Nanobody replacements against a Geminicoccus PIN domain-containing protein

Target, the PIN domain-containing protein: MIGVDTNILVYAARRADDPRHFRAAAIIEILLTEQRLFLPLQTLAELHHVLRRKAGMAPQELAGRIGTYLELATVEPYRPDDLARAMEAVARHRLSLWDALIWAVCDRMGVPVLLSEDLQDGRTLGRVMFVDPFGDRMVRFLTI

Starting nanobody, numbered sequentially along the chain: EVQLVESGGGLVQAGGSLRLSCVASGIIIEDHLLAWYRQPPGNERDWVATIVGERLTYADSVKGRFTVSRDNAKNTLYLQMNSLEPEDTATYYCWDWQNNIWGQGTLVTVSS

In silico complex, binder last:
């Protein structure tokens, strides 16, 4: 299982003028097809917000995209204990609360890799390694 | 300089076969994530297939009919297309994930 943050899902969704669109979409397609995509439920709510408010995507198209993720990915809501662990991580590390919450869900679920452009590539927090989806190490996680 | 050059497109009858080639220069294709895309007339580019390492992944619409392979000695990616349907009519593109580089495309037309 490989976890992803919200930005990667945003790049993958119909941002053809963004140079990261096709690269993000390819990662997501491989992970979905191989049943390896893990999503904290928070990322889907954030995806809806970003695509609706900032990209102007139609609600029906958004519901379709999110429905596909809910059907095909492994999706996990955060729990109160995840929030507590996220707040501890914010206090000890340079993480936003939202990134720390995504991390905490991945760590609780035993997800060994979290894809994030904004986190330090190759760093491990708890049992989760952060990997830049557009960095040099990404391809090896797709070749498994 | 990285370049990808597709060839092998043409006119074929429904039920027929074609083999597309993508010759790469400036990269070693064995080490890259490569993909085939297609753009039907008047439509957006659709993903067809991906190869990375020994993993092959296909769009549902082409599974069982299309096969991706590579010849590392010739630095060439192939797309074998069998049981072609009119809906397969498109310009086919080779794409390199690492460099985000596209070929110029090769046109495939499937007549009914």
């Amino acid at each position: 299982m490989i976890g992803v943050d919200t930005n990667i899902l945003v790049y993958a969704a119909r941002r053809a003028d963004d140079p990261r669109h096709f690269r993000a979409a390819a990662i997501i397609e491989i992970l979905l097809t191989e049943q390896r995509l893990f999503l904290p439920l928070q990322t889907l709510a954030e995806l809806h917000h970003v695509l609706r408010r900032k990209a102007g995507m139609a609600p029906q198209e958004l519901a379709g995209r999110i429905g596909t993720y809910l059907e095909l990915a492994t999706v996990e809501p955060y729990r109160p204990d995840d929030l507590a662990r996220a707040m501890e991580a914010v206090a000890r590390h340079r993480l936003s609360l939202w990134d720390a919450l995504i991390w905490a869900v991945c760590d609780r679920m035993g997800v060994p890799v979290l894809l994030s452009e904004d986190l330090q590539d190759g760093r491990t927090l708890g049992r989760v390694m952060f990997v830049d989806p557009f960095g040099d190490r990404m391809v090896r996680f797709l070749t498994i | 300089e990285v370049q990808l050059v597709e060839s092998g497109g043409g006119l074929v009858q429904a039920g027929g076969s074609l083999r597309l080639s993508c010759v790469a220069s400036g990269i070693i294709i064995e080490d890259h994530l490569l993909a085939w895309y297609r753009q039907p007339p008047g439509n957006e580019r659709d993903w067809v297939a991906t190869i990375v390492g020994e993993r092959l992944t296909y769009a549902d619409s082409v599974k069982g009919r299309f096969t991706v392979s590579r010849d590392n000695a010739k630095n060439t990616l192939y797309l074998q297309m069998n049981s072609l349907e009119p809906e397969d009519t498109a310009t086919y593109y080779c794409w390199d994930w690492q460099n985000n580089i596209w070929g110029q495309g090769t046109l495939v037309t499937v007549s009914s």

None of these binders has been made or tested, and all structures and binding effects are predictions.

Mutant 1. G53V, Q98T and N100I together are predicted to be very damaging compared with the reference, the best design so far and at this point the starting nanobody. No reliable complex emerges. In the reference, CDR2 residue G53 and CDR3 residue Q98 only graze the target, while N100 lies against target R23 and hydrogen-bonds to the backbone of target P19. Isoleucine cannot make that bond, but any of the replacements could be responsible.

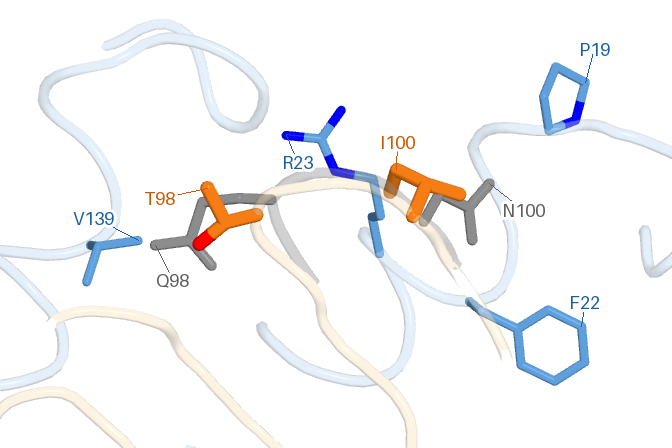
Binder N100I and Q98T near target P19, F22, R23 and V139, with old side chains gray, new ones orange and target residues blue. Dashes in these pictures mark polar contacts in a single prediction; some don't hold up in repeat predictions, and the text doesn't count them.

Mutant 2. R55N, W95I and W97F are predicted to impair binding severely, leaving the nanobody without a dependable placement. In CDR2, the reference's R55 forms a salt bridge with target E34. In CDR3, W95 covers target F22, R23 and A26, while W97 packs against target R23, I27, P133, M138 and V139 and hydrogen-bonds with R23. Shrinking both tryptophans while removing the charge probably gives up too much at once.

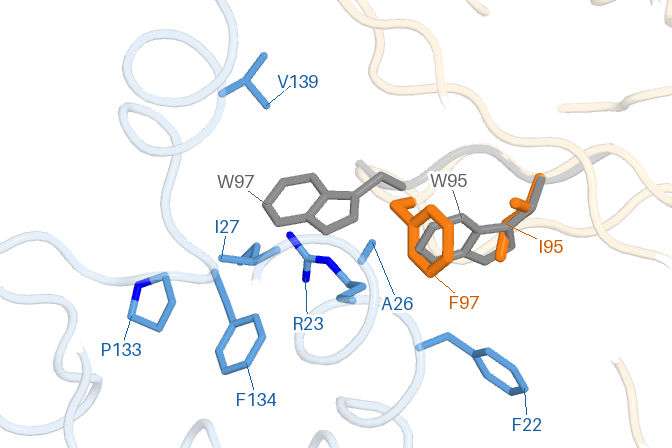
Binder W97F and W95I near target F22, R23, A26, I27, P133 and V139.

Mutant 3. The combination of L33Y, W97D and Q98L is predicted to be very harmful, and its binding mode is unresolved. The reference's L33, in CDR1, sits at the edge of target I30 and L142. W97D is the most plausible cause, since it puts a small, charged group where a large ring fills a mostly nonpolar patch.

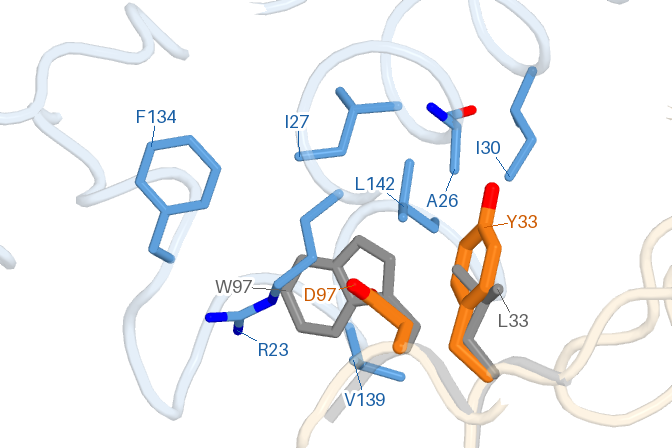
Binder W97D and L33Y near target R23, I27, I30, V139 and L142.

Mutant 4. With V52Y and N100D, predicted binding is greatly impaired, and no convincing pose is found. The reference's V52, in CDR2, rests on target L142 and T143, where a tyrosine ring may not fit. Aspartate at binder position 100 also lacks the amide that can donate a hydrogen bond to the backbone of target P19.

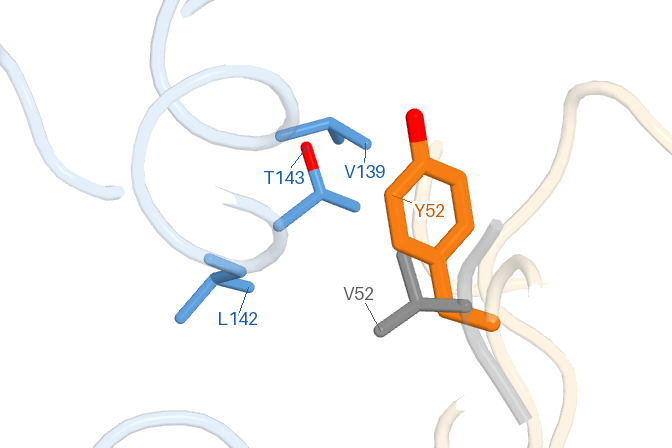
Binder V52Y near target V139, L142 and T143.

Mutant 5. R55K, W97F and N100D are predicted to be tolerated, with about the same result as the reference, which stays in place. Binder K55 keeps the salt bridge to target E34. Binder F97 loses the hydrogen bonds with target R23 but still covers R23, I27, M138 and V139. Binder D100 stays against target R23 without bonding to P19, and the backbone of framework R45 gains a hydrogen bond to target R15. Since W97F and N100D are acceptable here, suspicion falls on their partners in mutants 2 and 4.

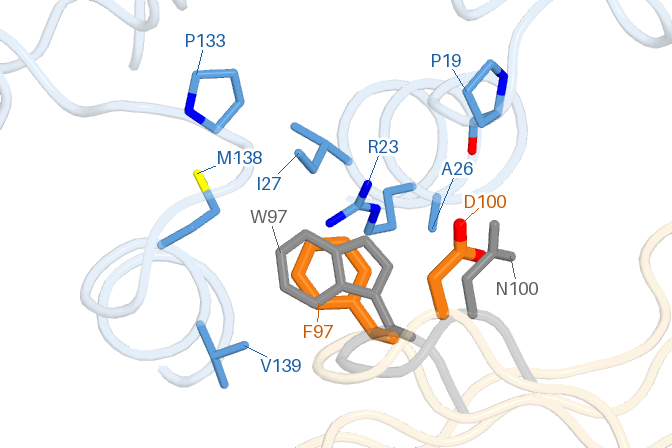
Binder W97F and N100D near target P19, R23, I27, P133, M138 and V139.

Mutant 6. G53H with R55Q is predicted to be very damaging, and the model cannot settle on a complex. Glutamine gives up the charge that pairs binder R55 with target E34. Histidine adds a ring beside target T143 and removes glycine's backbone freedom, which CDR2 may need. The two effects cannot be separated.

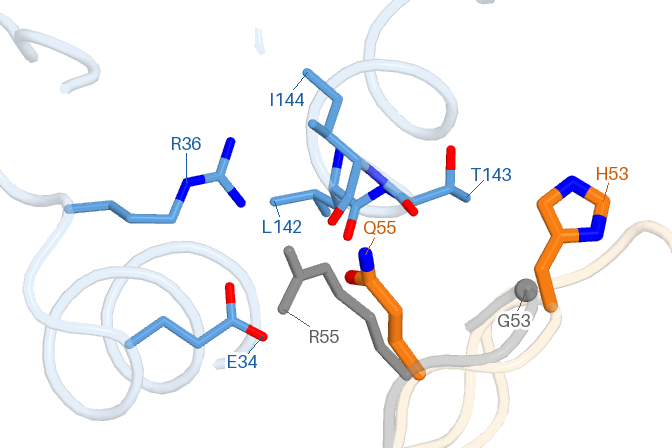
Binder R55Q and G53H near target E34, R36, L142, T143 and I144.

Mutant 7. R55K, W97Y and N100D are predicted to be harmless but no real gain, so the reference is unchanged. Binder K55 and D100 behave as in mutant 5, while binder T50 loses contact with target I30. Binder Y97 packs against target R23, A26, I27 and V139, and trades tryptophan's hydrogen bonds with R23 for one to the backbone of target P133. In this setting, an aromatic ring seems to matter more than its particular hydrogen bonds.

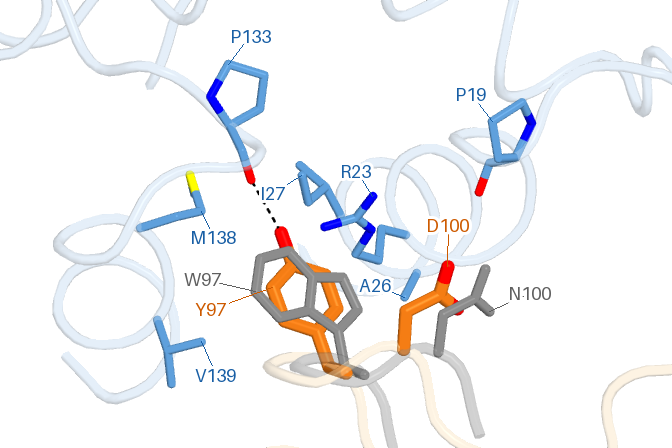
Binder W97Y and N100D near target P19, R23, A26, I27, P133 and V139.

Mutant 8. V52K, G53E and N100Q are predicted to impair binding greatly. The nanobody shifts: its K52 only brushes target E29 instead of resting on L142 and T143, its E53 finds no lasting partner, and its Q100 strays toward target T68. Binder L33 gains contact with target I30, but binder T50 leaves it and R55 lets go of target T143 and I144. The new charges in CDR2 may be poorly suited to the surface around target L142.

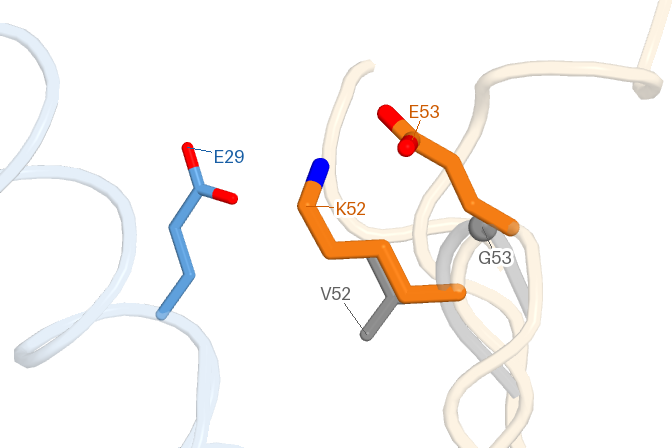
Binder V52K and G53E, shown with target E29.

Mutant 9. T50I, R55V and Q98M are predicted to be advantageous, and this mutant becomes the reference. In CDR2, I50 reaches target A26 as well as I30, a nonpolar pair that should suit isoleucine better than threonine. Binder V55 still touches target E34 but gives up the salt bridge and the bond to the I144 backbone. It also removes a positive charge from beside target R36. Binder M98 lies against target D136.

Elsewhere, binder L33 settles onto target I30, framework R45 and D46 engage target R15, and binder N100 loses its bond to target P19. No single replacement can be credited, but the E34 salt bridge is evidently dispensable here, so its loss alone is unlikely to explain mutants 2 and 6.

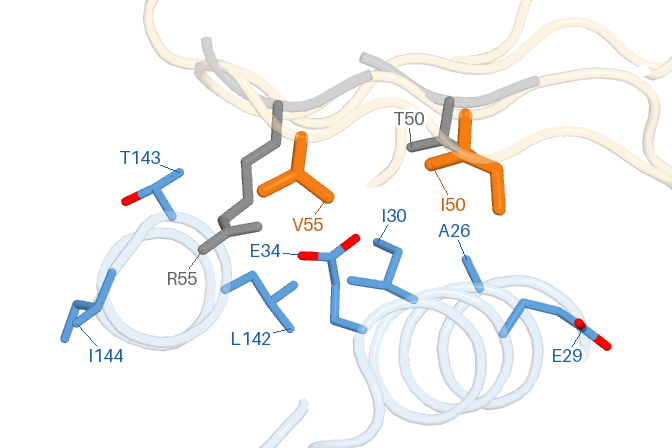
Binder R55V and T50I near target A26, E29, I30, E34, T143 and I144.

Mutant 10. Adding D31F and W97A to the new reference is predicted to be very harmful. In CDR1, F31 only skims target V139, as aspartate did. Binder A97 retains just a faint contact with target R23, where tryptophan also covered I27, P133, F134, M138 and V139. The pose moves and binder D46 loses its salt bridge to target R15, consistent with the removal of an anchor.

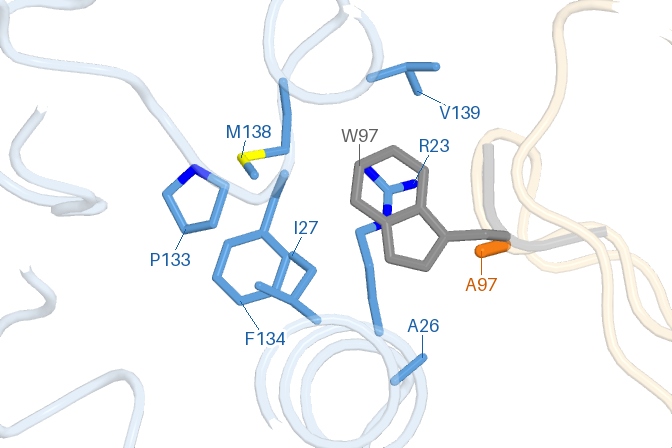
Binder W97A near target R23, I27, P133, F134, M138 and V139.

Mutant 11. The pair G53S and T57H is predicted to be very damaging. Binder S53 packs against target T143, and H57, also in CDR2, touches target I30 and E34 in addition to threonine's partner, target T33. Binder N100 closes on target R23, while binder L33 and V55 lose target I30 and E34, respectively. Histidine may be displacing its neighbors, but the contacts do not explain so large a drop.

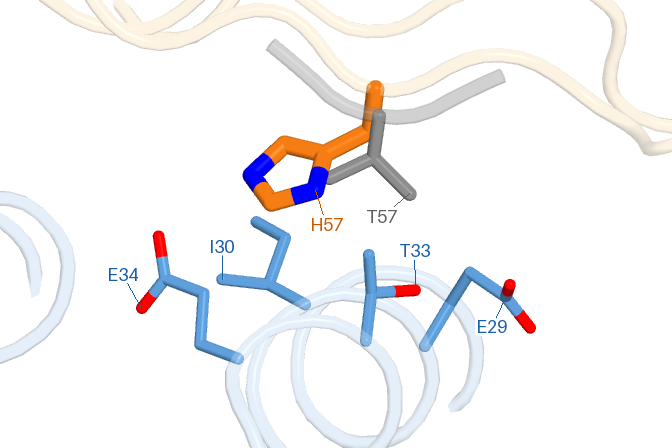
Binder T57H near target E29, I30, T33 and E34.

Mutant 12. I50T, V55R and W97Y, which include two returns to starting residues, are predicted to impair binding severely. The nanobody docks differently. Its T50 leaves target A26 and I30 to hydrogen-bond with T68, its R55 moves from target E34 to L32, T33, Q35 and L72, and its Y97 lies on target A25, I28 and E29 and bonds to Y69. Tyrosine was tolerated in mutant 7, so its effect appears to depend on the rest of the binder.

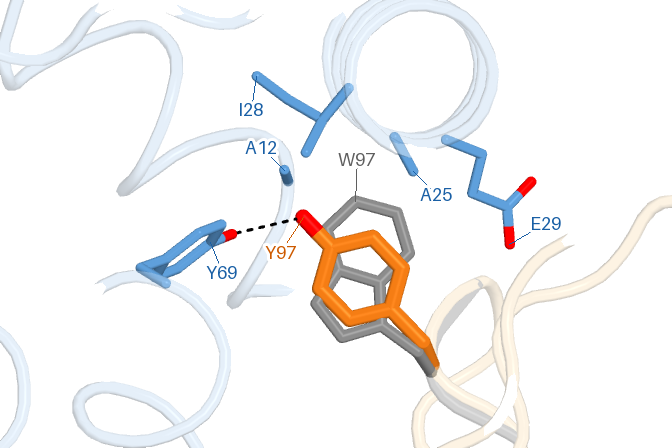
Binder W97Y near target A25, I28, E29 and Y69.

Mutant 13. For L33K with T57Q, the predicted effect is very harmful, with no trustworthy pose. In the reference, binder L33 rests on target I30 and binder T57 on target T33. Lysine would bring a charge against a hydrophobic side chain, a likely cost, although the longer, polar glutamine may contribute.

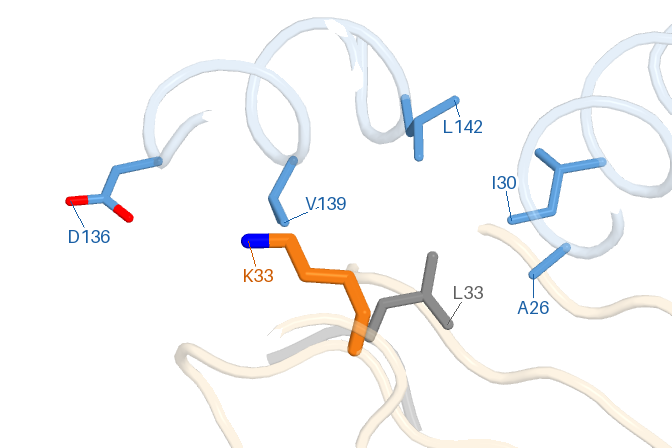
Binder L33K near target A26, I30, V139 and L142.

Mutant 14. V52W, W95Y and M98R are predicted to be very damaging, and no clear binding mode remains. The reference's V52 lightly touches target I30, V139, L142 and T143, so tryptophan may crowd this spot, as suspected for tyrosine in mutant 4. The mutant also alters the binder ring on target F22, R23 and A26 and puts a charge where methionine met target D136, leaving the cause uncertain.

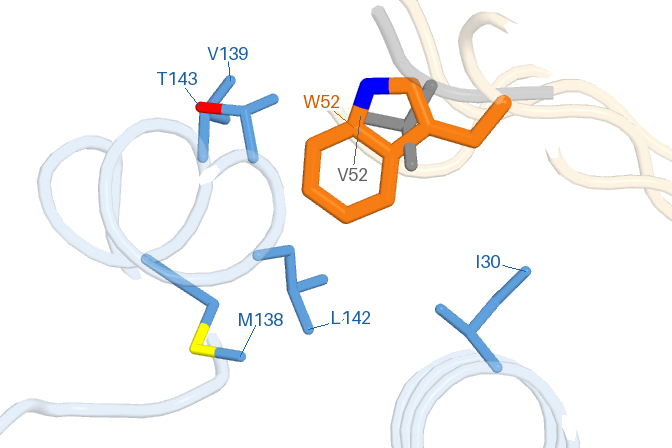
Binder V52W near target I30, M138, V139, L142 and T143.

Mutant 15. D31E and W97E are predicted to impair binding greatly, and the complex is poorly defined. D31E is a conservative replacement at a position that hardly reaches target V139, so W97E is the likelier cause. Glutamate could in principle pair with target R23, but it is no substitute for a ring against target I27, M138 and V139.

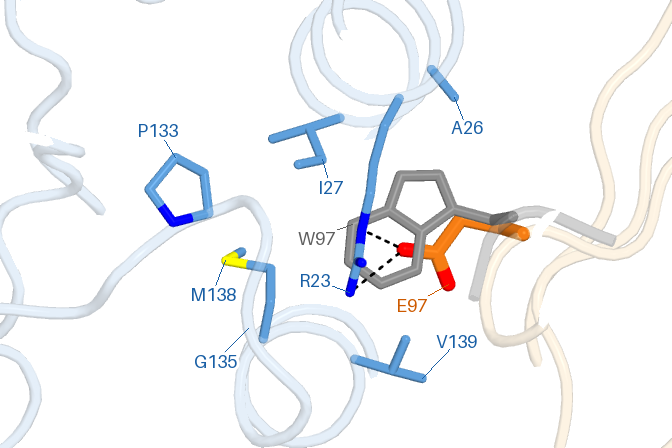
Binder W97E near target R23, I27, P133, M138 and V139.

Mutant 16. T57H combined with N100H is predicted to be very harmful, yielding no credible pose. The reference's N100 has only slight contact with target P19 and R23, and its T57 sits on target T33. T57H also appears in mutant 11, which suggests that a polar ring fits this helix badly, though neither mutant isolates it.

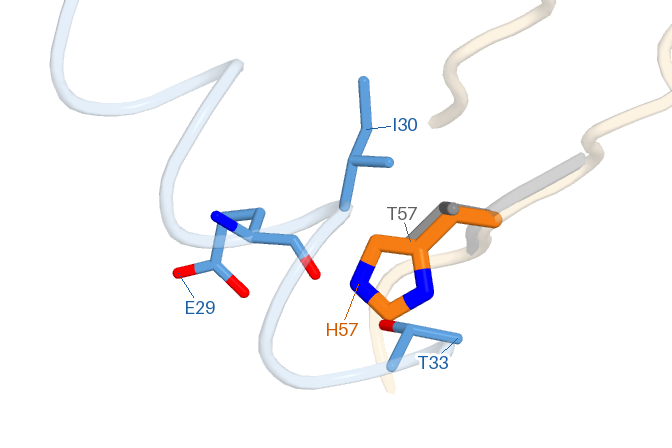
Binder T57H near target E29, I30 and T33.

Mutant 17. T57L and M98N are predicted to improve binding, and both are carried into the reference. Where threonine touched only target T33, binder L57 spans E29, I30 and T33 along the helix. Binder N98 leaves target D136 and merely grazes R23 and V139. Binder N100 gains packing against target R23, while W97 loses target F134. Leucine's broader nonpolar contact is the likeliest source of the gain, but the replacements are not assessed separately.

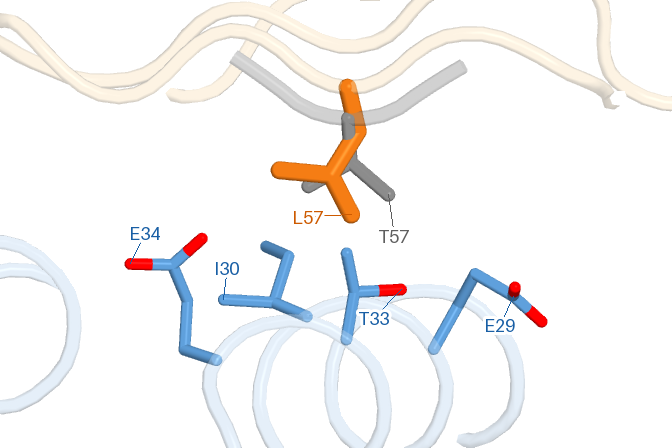
Binder T57L near target E29, I30, T33 and E34.

Mutant 18. D31L, L57R and W97Q are predicted to be very damaging, with no reliable placement of the nanobody. Arginine might reach target E29, but it replaces the binder leucine lying on target I30 and T33. Glutamine removes the binder ring between target R23, I27 and V139. Either could outweigh the change at the peripheral binder position 31.

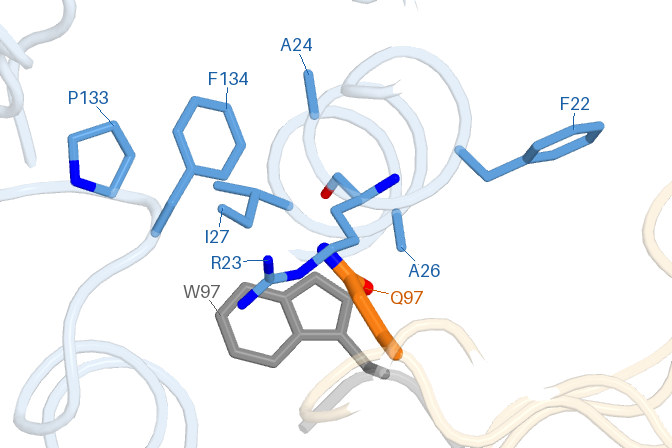
Binder W97Q near target R23, A26, I27, P133 and F134.

The best design overall is mutant 17, which carries T50I, R55V, T57L and Q98N relative to the start. It has a confidently modelled interface and is predicted to bind better than the starting nanobody.

Its sequence: EVQLVESGGGLVQAGGSLRLSCVASGIIIEDHLLAWYRQPPGNERDWVAIIVGEVLLYADSVKGRFTVSRDNAKNTLYLQMNSLEPEDTATYYCWDWNNNIWGQGTLVTVSS

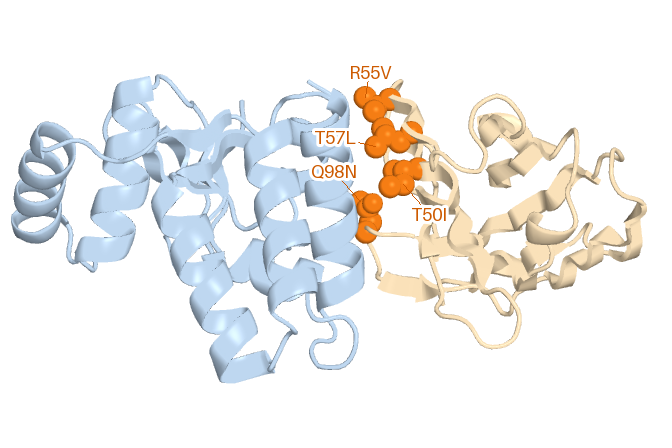
The whole final complex, with the target pale blue, the binder pale orange and side chains that differ from the start as orange spheres.

The predictions favor a binder that covers the target helix from F22 to E34 with aromatic and aliphatic side chains. At one end, binder Y37, W95 and W102 gather around target F22, and W97 bridges target R23 and I27 to P133, M138 and V139. Position 97 appears to need an aromatic ring. Tryptophan is the safest choice, phenylalanine and tyrosine are tolerated only in some combinations, and every mutant with a small, acidic or amide side chain there fares much worse.

Farther along the helix, the predictions favor medium-sized nonpolar residues: binder L33, I50 and L57 around target I30, with W47 against target E29 and V55 against target E34. A salt bridge to E34 is not required. At the rim, framework E44 pairs with target R15 and the backbone of R45 hydrogen-bonds to it, while binder positions 98 and 100 accept more than one kind of side chain.

The predictions argue against large or charged residues at binder positions 33 and 52, histidine or long polar residues at 57, and replacing binder G53 or W95. These cautions all come from mutants with several replacements, so each is an inference.